Exploring a minibinder against a single-stranded DNA-binding protein

The starting design is a 79-residue minibinder that lays one strand and one helix against its target, a single-stranded DNA-binding protein from Streptosporangiales. All structures and binding effects here are model predictions, and experiments might show otherwise.

Target sequence: MDRNEVLLVGRLSAAAEEHALPSGDTVTKWRVIVRRRRHRRGAALTDSIPCVTFNPEVAAIVRTLKPRDYIEVTGAFRCRVFGPSAAKIWRYEVEVSSAKPFEAELTEPADPATDPPADSEGSVTALIPRQVAYLARAS

Starting binder: QNVTRRKAITLEGKPVLVTLTTDPGGIADLKVEILDDGTTWVGQEPIDVKRTPDVAREVTRRVEAAVLEVDLEVAAANQ

In silico complex, binder last:
Amino acid sequence: MDRNEVLLVGRLSAAAEEHALPSGDTVTKWRVIVRRRRHRRGAALTDSIPCVTFNPEVAAIVRTLKPRDYIEVTGAFRCRVFGPSAAKIWRYEVEVSSAKPFEAELTEPADPATDPPADSEGSVTALIPRQVAYLARAS
Amino acid sequence: QNVTRRKAITLEGKPVLVTLTTDPGGIADLKVEILDDGTTWVGQEPIDVKRTPDVAREVTRRVEAAVLEVDLEVAAANQ
């Protein structure tokens, strides 16, 4: 059984962009900034995760947020292939099905009896966009 | 055997060729060829027609989204 589930908690990078389609649907696009967790001291690395939705309820929630506001999104990891016919490119994004504002203090890590499930989530799937993009863009 | 359907349209001033090839399992490969400013852009996305209530609307949405992506990529490049 196939499974593709993404949960992100992070900060809105910039106000969402909304684009009307001729059919009347709306595409809403934004980016979620997520800090990477590190075991040793040092500057935290961040990921800028592109998000998209066609769901007007999700769009309404994102529209109420300002840059740097915290948001929780759930959705699916999507791969799109497009580009000039001689040089197709791969784009990856999260298609969001649910969103809600999030309080920053709820992002502190819990200390469960075991480490967080970063090994299963942090495996190939969470790291794929740049790695697969390299393979797809190798001209 | 696969079944192929093609349609040529004009969308937002661009010639667009839409090709939908459905395999026996109901997975349709959607190919969108968009002519923009002398360059042909190609997009591809699969659709599970057995699990999609309105395939024609889904195809329309994906074609429109592909044209939008071309517009956004061109705009970003011209900054």

The binder's fourth strand pairs, backbone to backbone, with the target stretch from Val81 to Ser85. Its helix meets the target's loop at Pro22 and Ser23, the rings of Phe54 and Phe82, and charged residues including Asp25, Arg80 and Arg91. Each design is made from, and compared with, the best so far, called the parent.

Q: What do the helix replacements R57Q and R61I do?

A: The design scores far below the parent. Both binder arginines form salt bridges with target Asp25, and Arg61 also rests against target Phe54. Neutral glutamine and isoleucine cannot supply that charge pairing, a plausible cause, though the variant has no reliable pose to inspect.

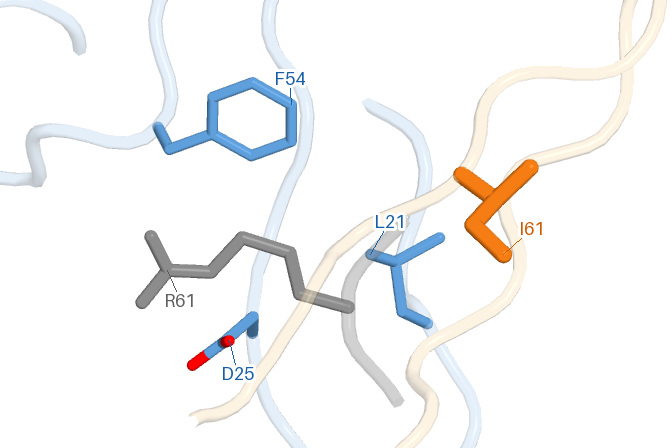
R61I laid onto the parent's pose, with the old side chain gray, the new one orange, and target Leu21, Asp25 and Phe54 blue. Dashes in these pictures mark polar contacts in a single prediction; some don't hold up in repeat predictions, and the text doesn't count them.

Q: How do the strand replacements L11K and T40L fare?

A: Predicted binding is much weaker. Binder Leu11 only grazes target Pro22, while Thr40 lies against target Ser85 and shares a backbone hydrogen bond with it. Losing strand-favoring threonine might loosen this pairing, but the new placement is uncertain and the contacts offer no firm explanation.

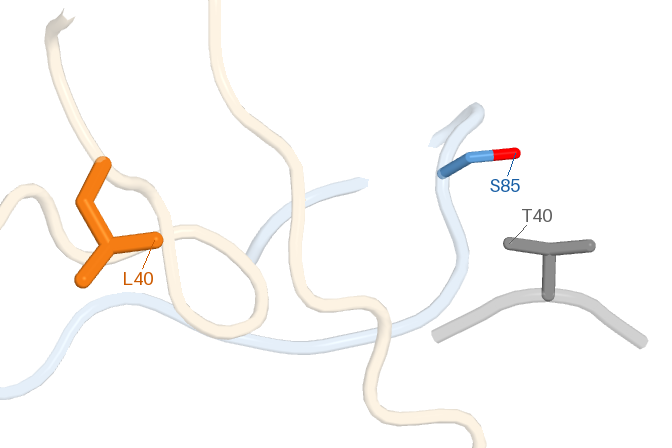
T40L overlaid on the parent's pose beside target Ser85.

Q: What follows from E12D, E64K and L68A?

A: They are predicted to impair binding greatly. In the parent, Glu64 fits against target Leu21, Pro22 and Ser23, hydrogen bonding to the serine; Leu68 covers target His19 and Val27; Glu12 is peripheral. No dependable pose emerges, perhaps because lysine cannot accept hydrogen bonds and alanine offers little packing surface.

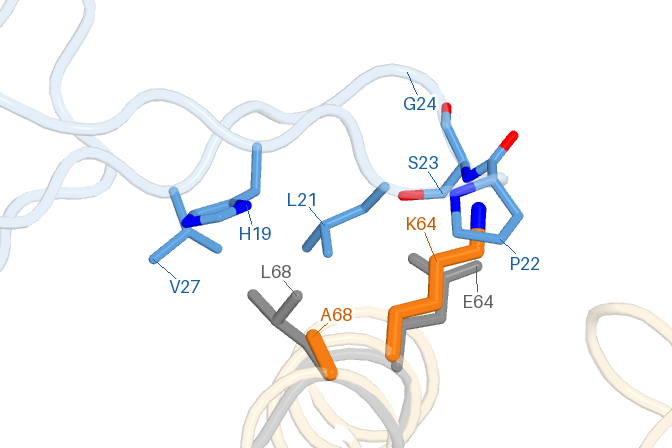
E64K and L68A on the parent's pose, with target His19, Leu21, Pro22, Ser23, Gly24 and Val27.

Q: What happens with L11F and E69A?

A: This design is far inferior by the score. The parent's Glu69 bridges to target Lys29 and Arg80 and touches Phe82, whereas its Leu11 hardly reaches the target. Losing the acid seems the likelier cause, but it is not tested alone and the resulting pose is doubtful.

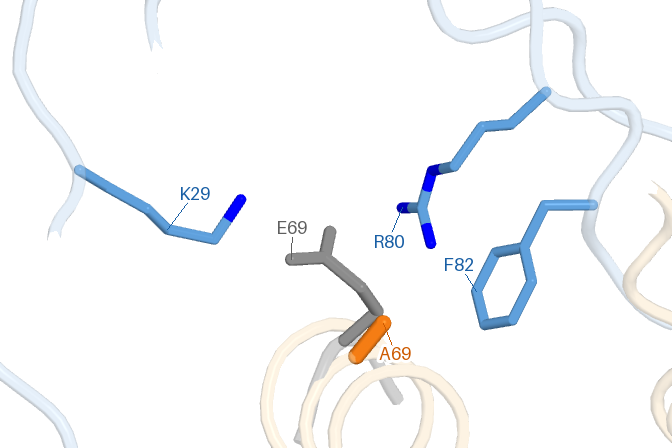
E69A with target Lys29, Arg80 and Phe82.

Q: How does the binder respond to G43A, P46L and R61H?

A: It scores far above the parent, and all three replacements carry forward. Binder His61 exchanges arginine's salt bridge to target Asp25 for a hydrogen bond and stays against Phe54. On the binder strand, position 43 still only brushes target Val81 and Phe82, and position 46 still has no steady partner.

The pose shifts, however. Binder Arg62 gains a salt bridge to target Glu95, binder Ala65 meets target Phe54, and binder Glu58 approaches the like-charged Glu95. Binder Thr39 leaves target Pro84, and Glu69 loses its bridge to target Lys29. Replacing flexible glycine and strand-disrupting proline may steady the strand, but no single replacement can take the credit.

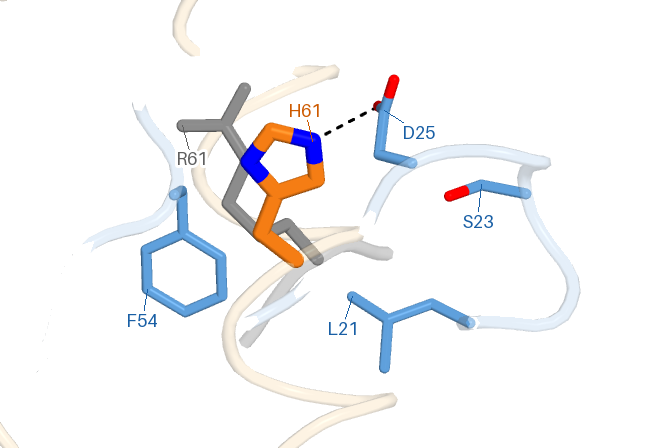
R61H with target Leu21, Ser23, Asp25 and Phe54.

Q: What do E12W, E45A and E64R do to this parent?

A: The design is predicted to bind much more weakly. Alanine shortens binder Glu45, which lies against target Arg80, and tryptophan adds bulk near target Pro22. Arginine cannot take over binder Glu64's role as an acceptor for target Ser23, which may contribute, although no trustworthy pose is available.

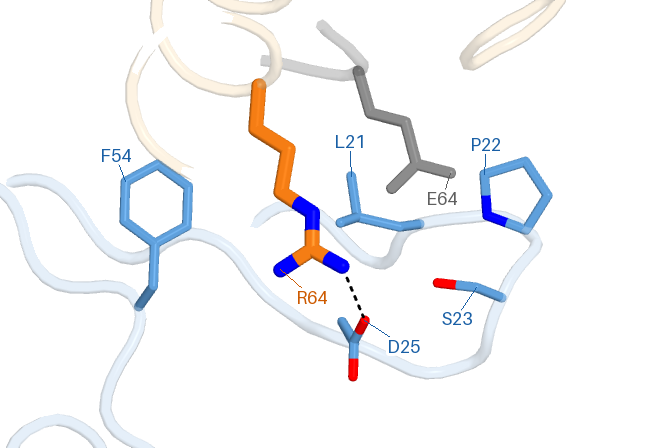
E64R with target Leu21, Pro22, Ser23, Asp25 and Phe54.

Q: What about E58L with E64N?

A: The pair scores far below the parent. Binder Leu58 removes a like charge near target Glu95 and makes no lasting contact. Binder Asn64 still touches target Leu21 and Pro22 but loses the hydrogen bonds to Ser23, suggesting that this loop needs glutamate's reach or charge.

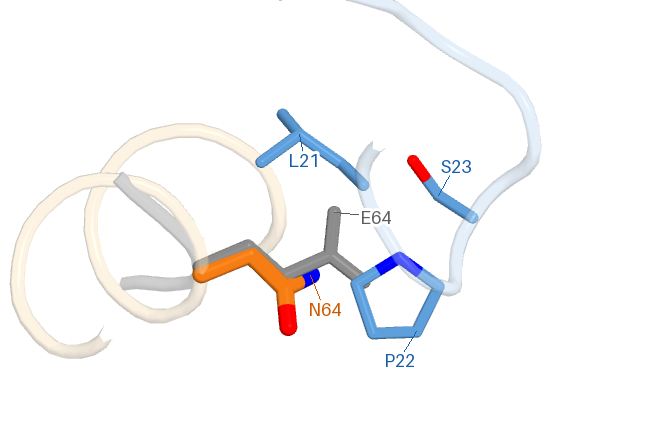
E64N with target Leu21, Pro22 and Ser23.

Q: How do Q44Y, T60K and H61W affect the design?

A: Predicted binding is greatly impaired. Binder Tyr44 keeps the backbone bond to target Val81 and adds packing there and on Lys88. Binder Lys60 gains a salt bridge to target Asp25, and Trp61 retains histidine's partners. These contacts do not explain the loss: a busier interface need not score higher.

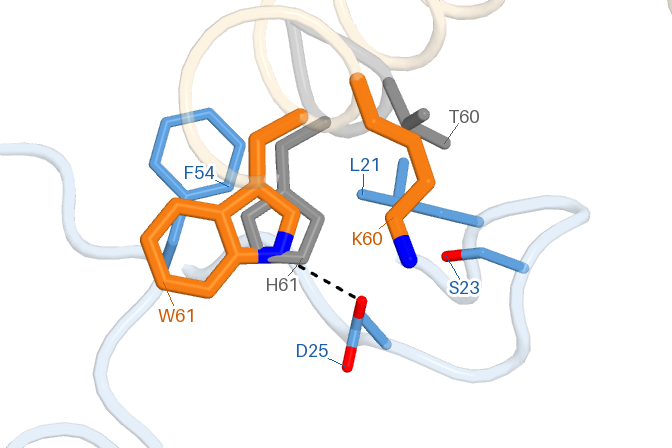
H61W and T60K with target Leu21, Ser23, Asp25 and Phe54.

Q: What is the effect of E45Y and R57N?

A: The result is inferior by the score. Binder Tyr45 lies against target Arg80 as glutamate does, but Asn57 merely skims target Asp25, where arginine forms a salt bridge. That missing charge pair is a reasonable suspect.

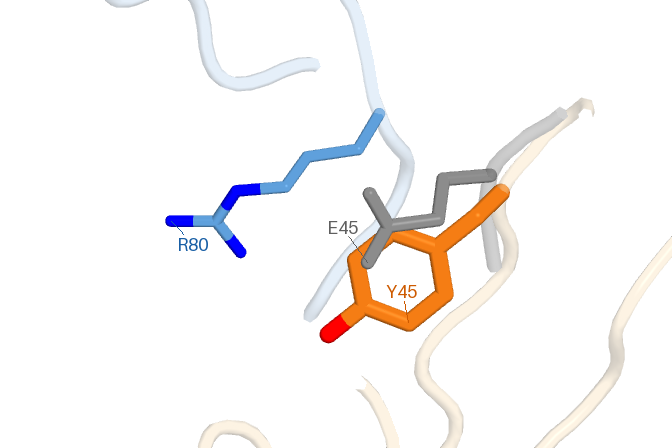
E45Y beside target Arg80.

Q: What comes of E58A and H61R?

A: This design is predicted to bind more tightly and becomes the parent. Binder Ala58 has no steady contact, but removes the acid near target Glu95. The restored Arg61 lies against target Asp25 and Phe54 without histidine's hydrogen bond, and binder Arg62 now reaches Phe54 too. Relief of repulsion may explain the gain, though the two replacements are not separated.

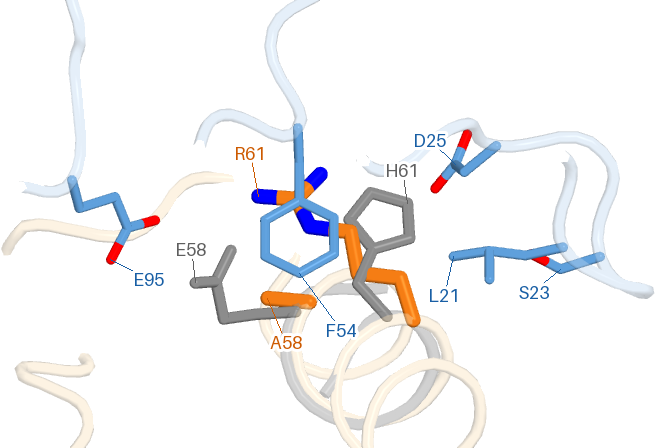
H61R and E58A with target Leu21, Ser23, Asp25, Phe54 and Glu95.

Q: How does a design with R61M, E64M and E69T compare?

A: It scores far below the new parent. The methionines preserve packing, with Met61 also reaching target Leu21, yet the hydrogen bonds to target Ser23 vanish. Binder Thr69 touches target Phe82 but lacks glutamate's bridges to Arg80 and Arg91. Extra nonpolar contact apparently cannot replace these polar pairings.

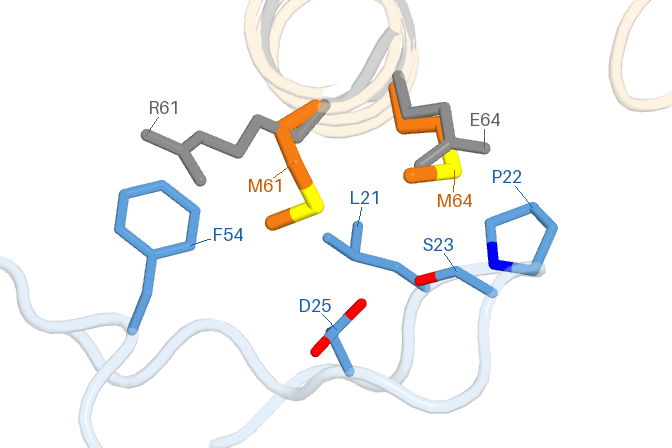
E64M and R61M with target Leu21, Pro22, Ser23, Asp25 and Phe54, the parent laid onto the new pose.

Q: What do T60R, E69I and V70I bring?

A: Binding is predicted to weaken sharply. Binder Arg60 makes fuller contact with target Ser23, and both isoleucines keep their positions' contact with target Phe82. Ile69, however, cannot pair with target Arg80 and Arg91, again suggesting that the acid matters.

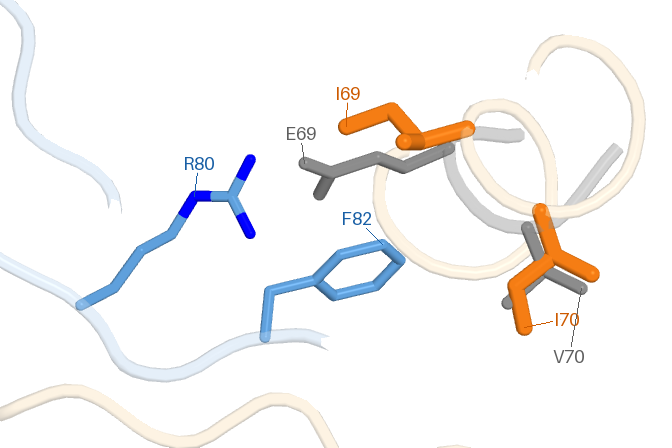
E69I and V70I with target Arg80 and Phe82, the parent laid onto the new pose.

Q: What happens with R62H and A66G?

A: By the score, the design is far inferior. Binder Arg62 both rests on target Phe54 and bridges to Glu95; the shorter histidine does neither, only brushing target Arg80. Binder Gly66 loses alanine's faint contact with target Phe82 and may also loosen the helix.

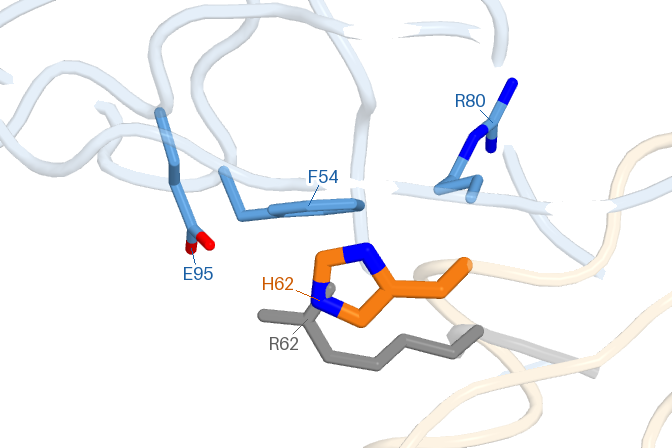
R62H with target Phe54, Arg80 and Glu95.

Q: How do E64K, L68R and E69L fare together?

A: They are predicted to impair binding severely. The binder loses the acids that engage target Ser23, Arg80 and Arg91, while arginine replaces the leucine against target His19. Added positive charge may suit this partly basic surface poorly, but the binder cannot be placed reliably.

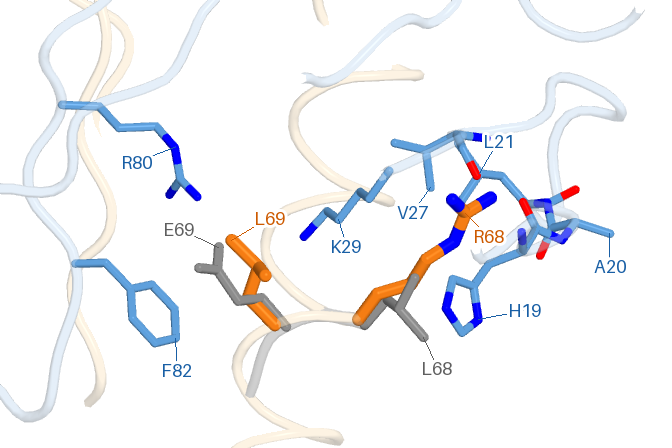
L68R and E69L on the parent's pose, with target His19, Ala20, Leu21, Val27, Lys29, Arg80 and Phe82.

Q: What results from A43V, R61N and V70E?

A: The design scores below the parent. Binder Val43 gains packing on target Phe82, and Asn61 keeps arginine's contacts with target Asp25 and Phe54. Binder Glu70 gives up valine's contact with Phe82. An acid is a poor partner for that ring, which may outweigh new salt bridges to target Arg80 and Lys29.

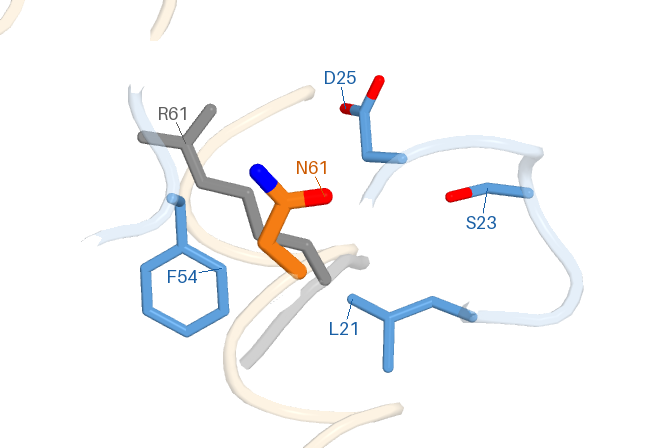
R61N with target Leu21, Ser23, Asp25 and Phe54.

Q: What about R61Y, E69L and E73S?

A: Weaker binding is predicted. Binder Tyr61 still meets target Asp25 and Phe54, and Leu69 still meets target Phe82, which Ser73 scarcely reaches. The likely cost is losing both glutamates that pair with the target's Arg80 and Arg91 patch.

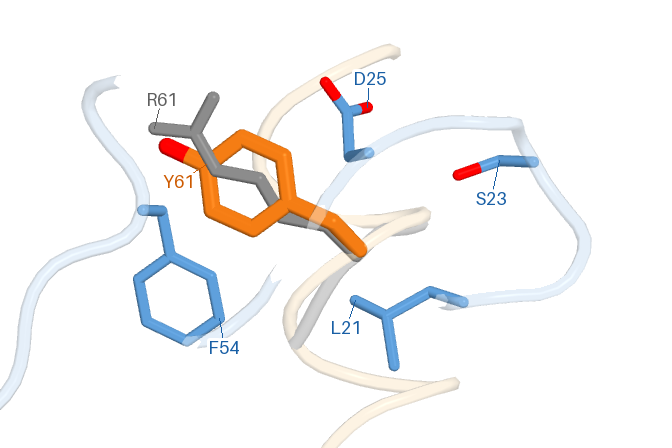
R61Y with target Leu21, Ser23, Asp25 and Phe54.

Q: What do the strand replacements W41F and A43W do?

A: They make a design that is inferior by the score. Binder Phe41 keeps tryptophan's contacts with target Gly83 and Pro84 but loses Phe82. Binder Trp43 now reaches target Arg80 and Phe82, while Arg61 leaves target Asp25. Covering Phe82 from a different position does not appear to compensate.

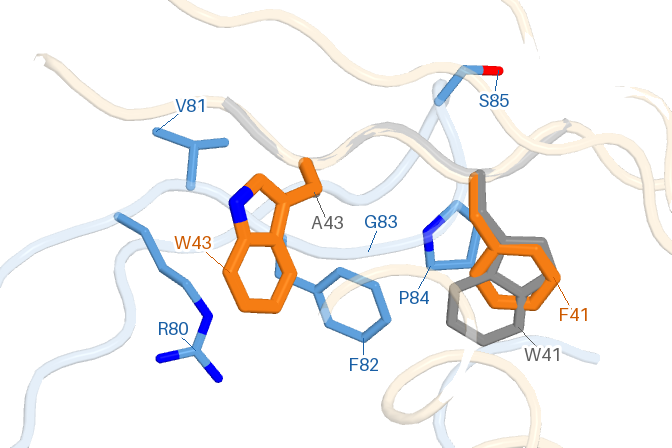
W41F and A43W with target Arg80 through Ser85, the parent laid onto the new pose.

Q: How does W41F combine with V42A and E64R?

A: The combination scores far below the parent. It shrinks binder Trp41 and Val42, which together cover target Phe82 through Ser85 and Lys88, and removes the glutamate bonded to target Ser23. Both strand and helix contacts may suffer, though the pose is too uncertain to tell.

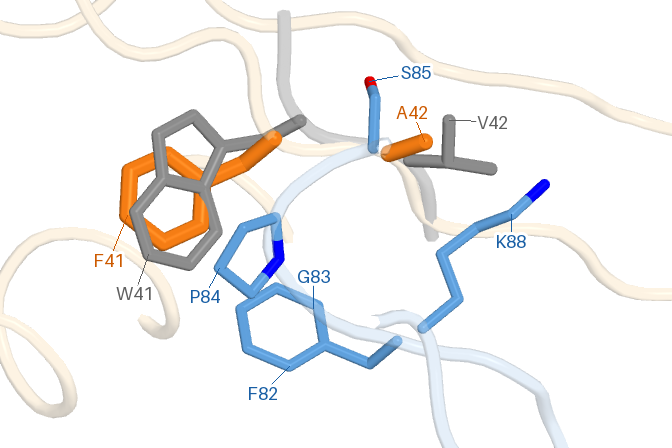
V42A and W41F with target Phe82, Gly83, Pro84, Ser85 and Lys88.

The best design overall is the one produced by E58A and H61R. With position 61 back to arginine, it differs from the start by G43A, P46L and E58A. It scores far above the start, and its interface is modelled with confidence.

Final binder: QNVTRRKAITLEGKPVLVTLTTDPGGIADLKVEILDDGTTWVAQELIDVKRTPDVARAVTRRVEAAVLEVDLEVAAANQ

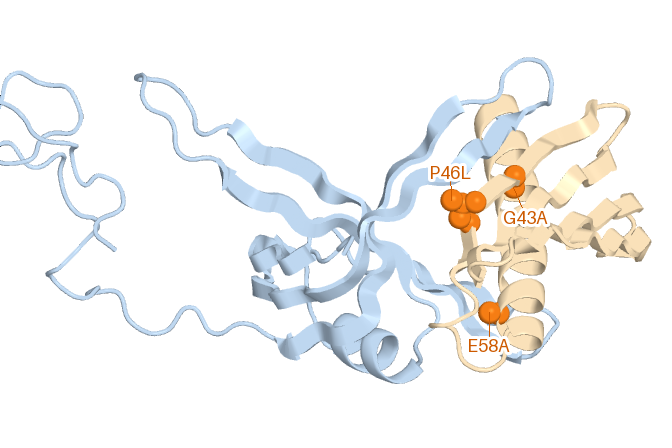
The final complex, with the target pale blue, the binder pale orange and the side chains that differ from the start as orange spheres.

The predictions favor a binder strand whose positions 40, 42 and 44 pair with the backbone of target Ser85, Gly83 and Val81, with a large aromatic at 41 covering target Phe82 through Pro84. Alanine at 43 and leucine at 46 accompany the largest gain, possibly by supporting that strand.

On the helix, they favor arginines at 57 and 61 by target Asp25, an arginine at 62 spanning target Phe54 and Glu95, and a small neutral residue at 58. Glutamate suits position 64, facing target Ser23, and positions 69 and 73, facing the target's arginines. Nonpolar residues complete the fit: binder Ala65 on target Phe54, Val70 on target Phe82, and Leu68 and Leu72 on target His19.

The predictions disfavor losing Glu64 or Glu69, since every design replacing either scores below its parent. They also lean against shortening Arg57 or Arg62, placing an acid near target Glu95, and trading polar pairs for extra packing. Because the replacements come in groups, each single-position preference remains an inference.